Client: The target is a DUF4145 domain-containing protein from Actinomycetes, with this sequence: MTPIVQVREDFGSGYEADRPGIYYPSPRRISLAVPRDIRAEFSEARKCFEAKAYRAAVVMVRRTLEGTCVDQGATKRNLAANLQEMKESGKIDGVLAEWADLLRIAGNAGAHFGKEVSAQDAEDALDFAEALIDHIYVLRARFGEFKARHQPSTKDA

The starting nanobody is: QVQLAESGGGLVQPGGSLRLSCSASGGIDSLNYVGWYRQAPGKQRELVASIYDGWVEYTNYADSVKGRFTISRDNVEKRVYLEMNNLKPEDTAVYYCNAFKRGVNYWGQGTQVTVSS

This is the structural model for those sequences.
Amino acid sequence: MTPIVQVREDFGSGYEADRPGIYYPSPRRISLAVPRDIRAEFSEARKCFEAKAYRAAVVMVRRTLEGTCVDQGATKRNLAANLQEMKESGKIDGVLAEWADLLRIAGNAGAHFGKEVSAQDAEDALDFAEALIDHIYVLRARFGEFKARHQPSTKDA
Amino acid sequence: QVQLAESGGGLVQPGGSLRLSCSASGGIDSLNYVGWYRQAPGKQRELVASIYDGWVEYTNYADSVKGRFTISRDNVEKRVYLEMNNLKPEDTAVYYCNAFKRGVNYWGQGTQVTVSS
Repeated sequence: MTPIVQVREDFGSGYEADRPGIYYPSPRRISLAVPRDIRAEFSEARKCFEAKAYRAAVVMVRRTLEGTCVDQGATKRNLAANLQEMKESGKIDGVLAEWADLLRIAGNAGAHFGKEVSAQDAEDALDFAEALIDHIYVLRARFGEFKARHQPSTKDA
Repeated sequence: QVQLAESGGGLVQPGGSLRLSCSASGGIDSLNYVGWYRQAPGKQRELVASIYDGWVEYTNYADSVKGRFTISRDNVEKRVYLEMNNLKPEDTAVYYCNAFKRGVNYWGQGTQVTVSS
């Protein structure tokens, strides 16, 4: 596996998640830069978590990740192949690529009969997915807009 | 806030061994995901090995270190280790412990590993 270093530079909403107390205060919302269908899938995952349906929350996180891969143009038959394609194209790298692999594996394990999913497990899954979504749709978009405004026009337009 | 501390770096000859250790404020056992990354001068930081201990057990290794490095977690000593064997000059880098908690990445200050004749 090729290591990736860029995640440390993310400006994702995760920095505010360190505070003691409830991870999901009601006003926390996913950016509108994220496509509506993907926002809906992730919002469902949060509802499952709030209802203490932790196995369901992890399943919904996996659905969110699958939708994200499809929206980003991945064309493979399964999530593992789609995540690999995203890594190779540079859409995810570094720690984000690790988290994507974890969500893929965890989604499979969460569907296994008899497997317990704790509140911490579900929270980890939601945190990873949110960081991935923020990176793909919010941080890359802001960086792209910044480059477009500040780059010579002849080669980057 | 999570504070990570690495130890165990140093100078070693090719073929030698080192064991890196990572600890965290509040205990490393409260962190399900821990990774080791390294950065050589002029290169991007790269994954070396990672371990996740939650609803799944997961370990991962960079291809360049498979069979030579082992990541492990010790819940009694409350540390995550990177056992590095058969070290090569290309393993020379600053090694960083990484953890993820509540949407935030945490990085230690790094420990230098130098493999030189």

Consultant: All structures and binding outcomes here are computed predictions, with none measured in a lab.

Client: In the first trial, does Tyr58His + Lys101Arg, numbered sequentially along the nanobody, damage the interface?

Consultant: No, it likely benefits binding. His58 in CDR2 lies against the target's Leu102 and Ile105, as the tyrosine does, while Arg101 in CDR3 grazes the target's Gln120, where the lysine has no steady partner. The pose shifts, and the binder's Asn32 and Tyr52 lose their hydrogen bonds to the target's Asp124. Neither change can be credited alone, and both enter the working design.

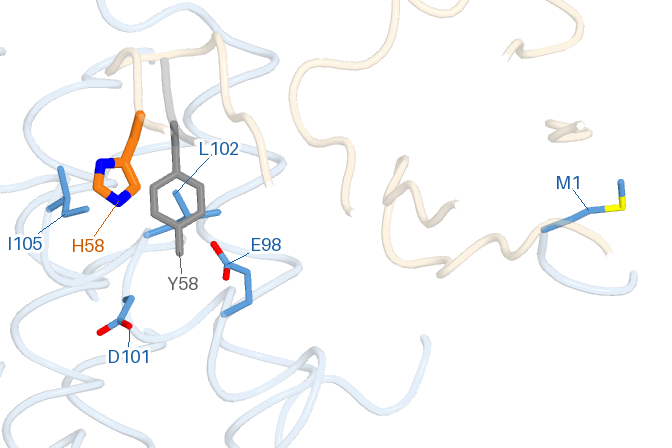
Tyr58His near the target's Glu98, Leu102 and Ile105, with the old side chain gray, the new one orange and target residues blue. Dashes in these pictures mark polar contacts in a single prediction; the discussion ignores those that don't recur across predictions.

Client: Does Asn32Arg give the target a stronger partner than the working design?

Consultant: No, a predicted equivalent. In CDR1, Asn32 hydrogen-bonds to the target's Asp121. Arginine forms salt bridges with Asp121 and Asp124 and touches Gln120 as the pose moves. The charges match, but the cost of taking them out of water may cancel the gain. Asn32 stays.

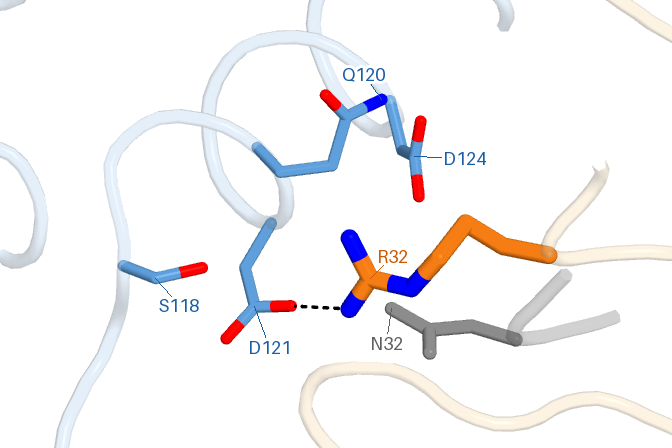
Asn32Arg beside the target's Gln120, Asp121 and Asp124.

Client: Consider Ser30Thr + Asn105Tyr. Does it raise, lower or preserve binding?

Consultant: It lowers predicted binding sharply. Thr30 in CDR1 loses the serine's faint contact with the target's Gln120. In CDR3, Asn105 rests on the target's Val95, whereas tyrosine meets Leu96 and Trp99. The binder shifts, and its Tyr37 and Val56 each lose a contact. The larger ring may be displacing it, but the two effects can't be separated. Both changes are dropped.

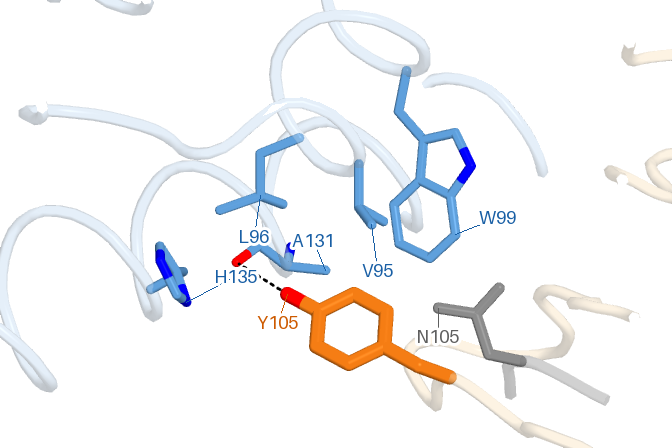
Asn105Tyr with the target's Val95, Leu96 and Trp99.

Client: What happens to binding in the Tyr33Trp variant?

Consultant: It likely goes up. Tyr33 in CDR1 sits against the target's Glu98, Trp99 and Leu102, and tryptophan adds Val95. The broader ring probably covers this largely hydrophobic helical surface more fully. As the pose adjusts, the binder's Asn32 and Tyr52 regain their bonds to the target's Asp124, and its framework Leu47 replaces Tyr37 and Trp107 against the target's Val95. Trp33 joins the working design.

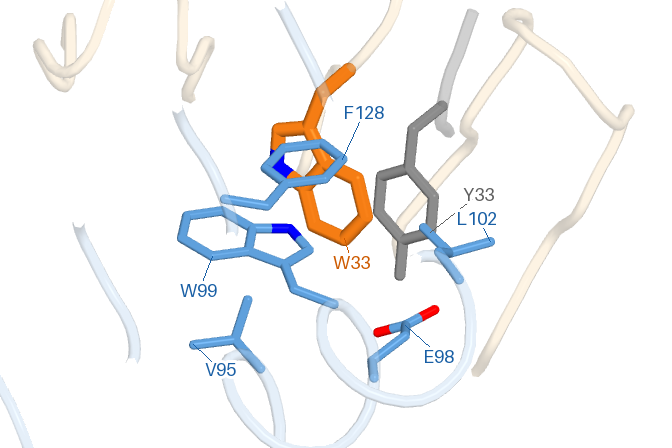
Tyr33Trp against the target's Val95, Glu98, Trp99 and Leu102.

Client: In your opinion, does Phe100Met push affinity up or down?

Consultant: Far down, in the prediction. Both side chains at this CDR3 position touch the target's Trp99, Asp127 and Phe128, so the contacts alone don't explain it. A rigid, flat ring may fit against those two aromatic residues better than a flexible chain does. Phe100 stays.

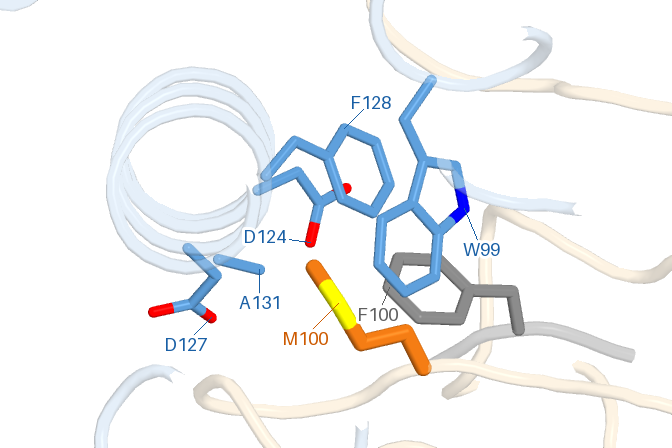
Phe100Met beside the target's Trp99, Asp127 and Phe128.

Client: Does Trp55His + Phe100Met weaken the interaction?

Consultant: Yes, the modelled interaction weakens. Trp55 in CDR2 hydrogen-bonds to the backbone of the target's Leu102 and nestles among Leu103, Ala106, Ala125 and Phe128. In a shifted pose, histidine leaves that pocket for the target's Glu116, Val117 and Ser118, with a backbone bond to Asp121. Met100 keeps the phenylalanine's partners. The pair fares less badly than Phe100Met alone, so the loss can't be pinned on histidine. Neither change is kept.

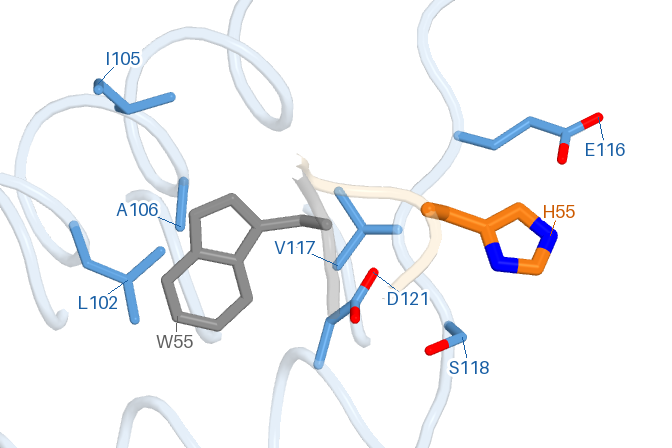
Trp55His amid the target's Leu102, Ala106, Glu116, Val117, Ser118 and Asp121.

Client: Can you tell me whether Tyr52Phe damages the interface?

Consultant: No, binding likely benefits. Removing the hydroxyl from this CDR2 residue costs a hydrogen bond to the target's Asp124, but the ring stays against Leu102 and Phe128, and the binder's His58 gains contact with the target's Glu98. I infer that the ring does the useful work, and that the bond doesn't repay burying a polar group. Phe52 enters the working design.

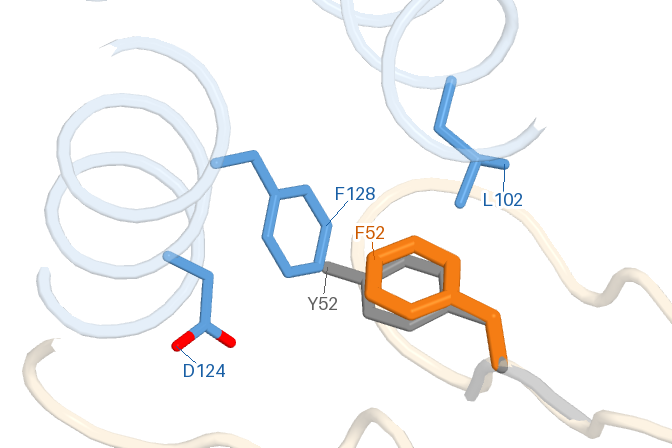
Tyr52Phe with the target's Leu102, Asp124 and Phe128.

Client: Could you check whether Ser30Arg makes a stronger partner for the target?

Consultant: No, an equivalent one by prediction. Residue 30 bonds to the target's Gln120 through its backbone, which arginine does as well as serine. The pose moves, but the long side chain finds no partner of its own, which may be why so little changes. Ser30 stays.

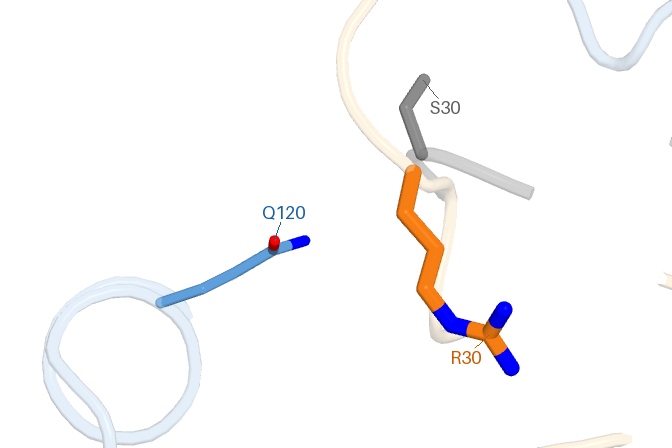
Ser30Arg near the target's Gln120, with the old binder laid onto the new pose.

Client: Consider Trp33Lys. Is binding raised, lowered or preserved?

Consultant: Greatly lowered, in the prediction. Trp33 now spans the target's Val95, Glu98, Trp99, Leu102 and Phe128, and with lysine no reliable binding pose emerges. Although Glu98 offers an opposite charge, the patch is mostly nonpolar and seems to need an aromatic face such as tyrosine or tryptophan provides. Trp33 remains.

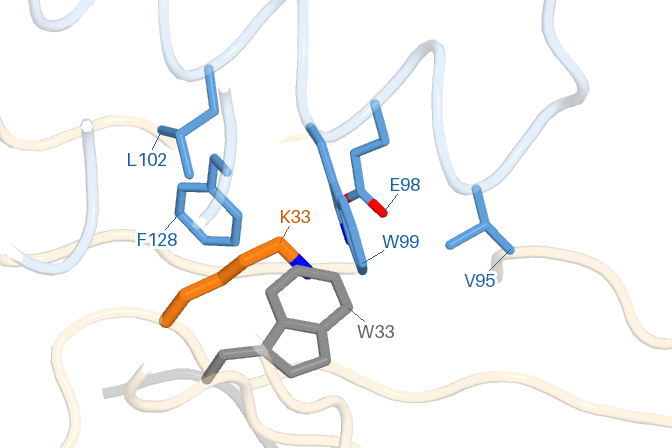
Trp33Lys with the target's Val95, Glu98, Trp99, Leu102 and Phe128.

Client: What happens to binding with Ser30Ala + Phe52Ile?

Consultant: It likely falls steeply. The working design has Ser30's backbone bond to the target's Gln120 and Phe52's ring against the target's Leu102 and Phe128, but this variant can't be placed with confidence. Alanine could make the same backbone bond, so I suspect the lost ring, though this trial doesn't isolate it. Both changes are discarded.

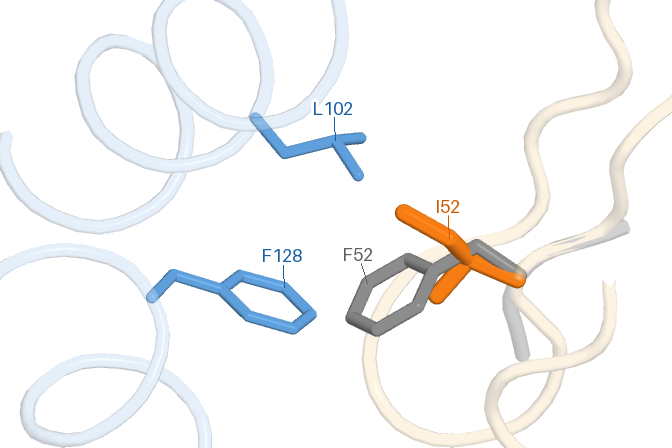
Phe52Ile near the target's Leu102 and Phe128, with the variant laid onto the earlier design's pose.

Client: Does Trp55Met move affinity up or down, in your view?

Consultant: Down, as modelled. The pose shifts, and methionine reaches the target's Val58, Ala109, Lys115 and Val117, with backbone bonds to Lys115 and Asp121. It still touches Ala106, but gives up Leu102, Leu103, Ile105, Ala125 and Phe128. Like histidine, it misses the tryptophan's pocket, suggesting that the large ring and its bond to the target's backbone suit that site. Trp55 stays.

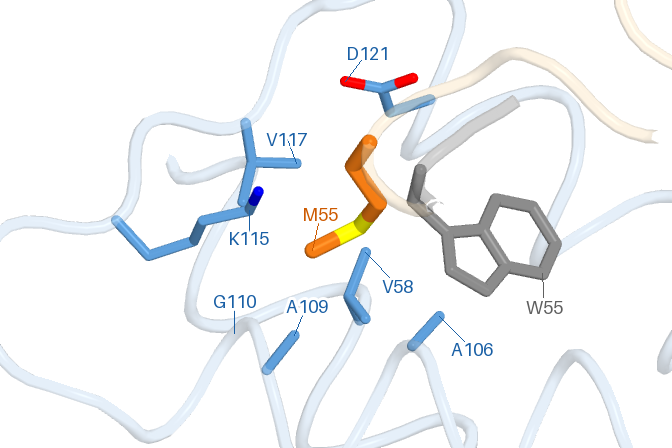
Trp55Met among the target's Val58, Ala106, Ala109, Lys115, Val117 and Asp121.

Client: Does Phe52Gly weaken the interaction?

Consultant: Yes, the predicted interaction weakens severely, and no dependable pose remains. Glycine has no side chain to lay against the target's Leu102 and Phe128, so it probably leaves a gap and may also loosen CDR2. The change is dropped.

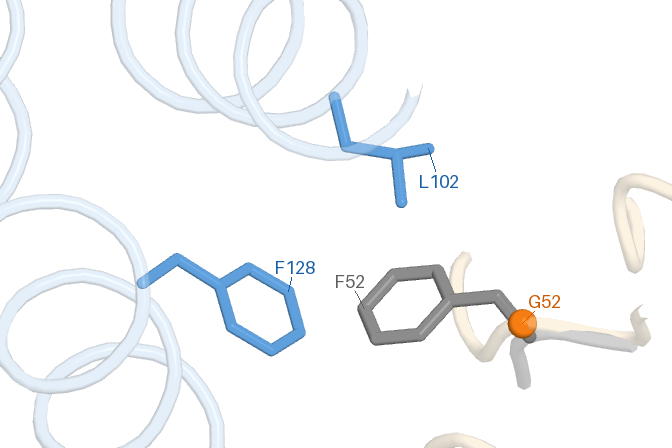
Phe52Gly by the target's Leu102 and Phe128, with the variant laid onto the earlier design's pose.

Client: Does Phe52Met damage the interface?

Consultant: Yes, binding likely suffers badly, and the complex is too uncertain to assign new contacts. Methionine is hydrophobic and close to phenylalanine in size, so nonpolar bulk alone seems insufficient against the target's Leu102 and Phe128. Phe52 is retained.

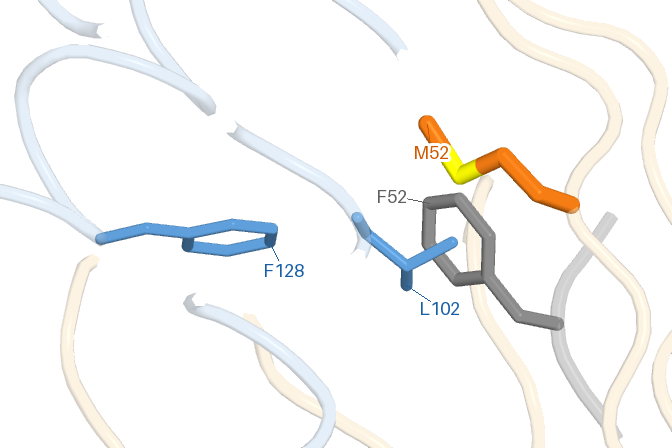
Phe52Met with the target's Leu102 and Phe128.

Client: Does Asn32Arg + Arg102Lys give the target a stronger partner?

Consultant: No, the two are predicted to bind about equally. Arg32 trades the asparagine's hydrogen bond to the target's Asp124 for salt bridges with Asp121 and Asp124. In CDR3, Lys102 still touches the target's Glu123 and bonds to Asp127 through its backbone, but lacks the arginine's salt bridge to Glu123. The pose shifts, costing the binder's Ser30 and Val56 a contact each. Gains and losses may offset, and the working design stands.

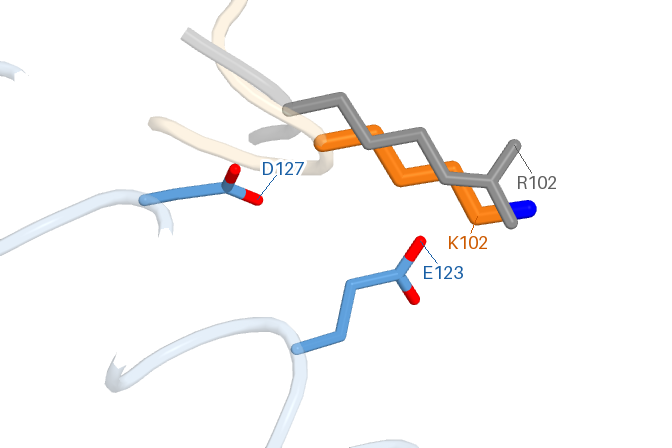
Arg102Lys beside the target's Glu123 and Asp127, with the old binder laid onto the new pose.

Client: Consider Phe52Leu. Does it raise, lower or preserve binding?

Consultant: It lowers expected binding greatly, again without a trustworthy pose. Leucine is nonpolar but branched, and probably can't reproduce the ring's flat fit against the target's Leu102 and Phe128. Only tyrosine and phenylalanine have supported a confident pose here, so Phe52 stays.

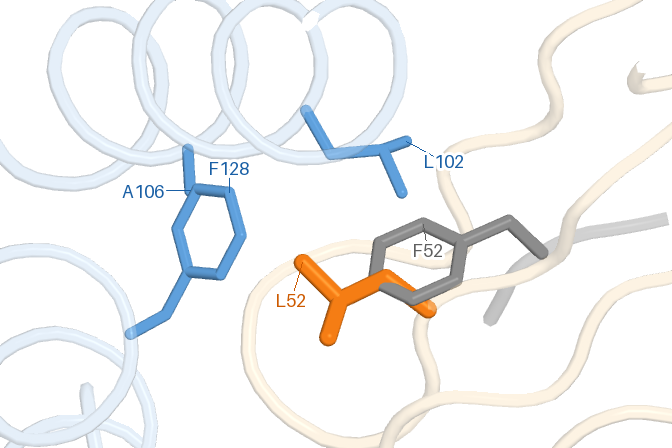
Phe52Leu near the target's Leu102, Ala106 and Phe128.

Client: Which design is best overall?

Consultant: The one carrying Tyr33Trp + Tyr52Phe + Tyr58His + Lys101Arg. It has a confidently modelled interface and is predicted to bind far better than the start: QVQLAESGGGLVQPGGSLRLSCSASGGIDSLNWVGWYRQAPGKQRELVASIFDGWVEHTNYADSVKGRFTISRDNVEKRVYLEMNNLKPEDTAVYYCNAFRRGVNYWGQGTQVTVSS

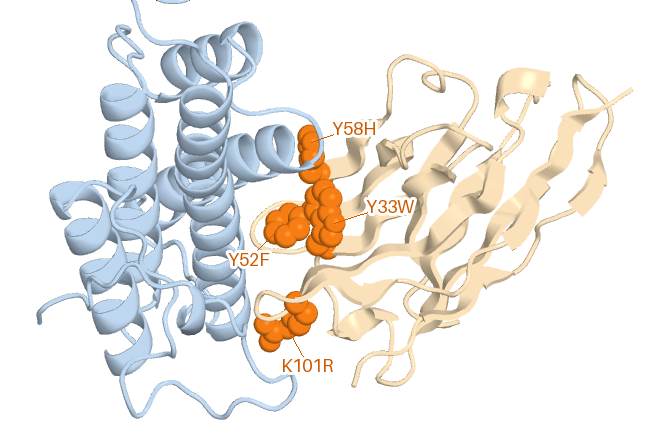
The final complex, with the target pale blue, the binder pale orange and side chains that differ from the start as orange spheres.

Client: What does this target want from a binder?

Consultant: The predictions favor aromatic rings over the target's helical patch of Val95, Trp99, Leu102 and Phe128. On the binder, that means tryptophan at 33, phenylalanine at 52 and 100, and tryptophan at 55, which also bonds to the target's backbone.

Around that core, the binder's Ser50, His58 and Asn60 meet the target's Glu98, while its Arg101 and Arg102 form salt bridges along the acidic edge at the target's Glu123 and Asp124. His58 and Arg101 are favored as a pair. Adding arginine at binder position 30 or 32 brings no predicted gain, even when new salt bridges form.

The predictions argue against Ser30Thr with Asn105Tyr, against lysine at 33, and against replacing the rings at 52, 55 or 100 with non-aromatic side chains, even hydrophobic ones that touch the same residues.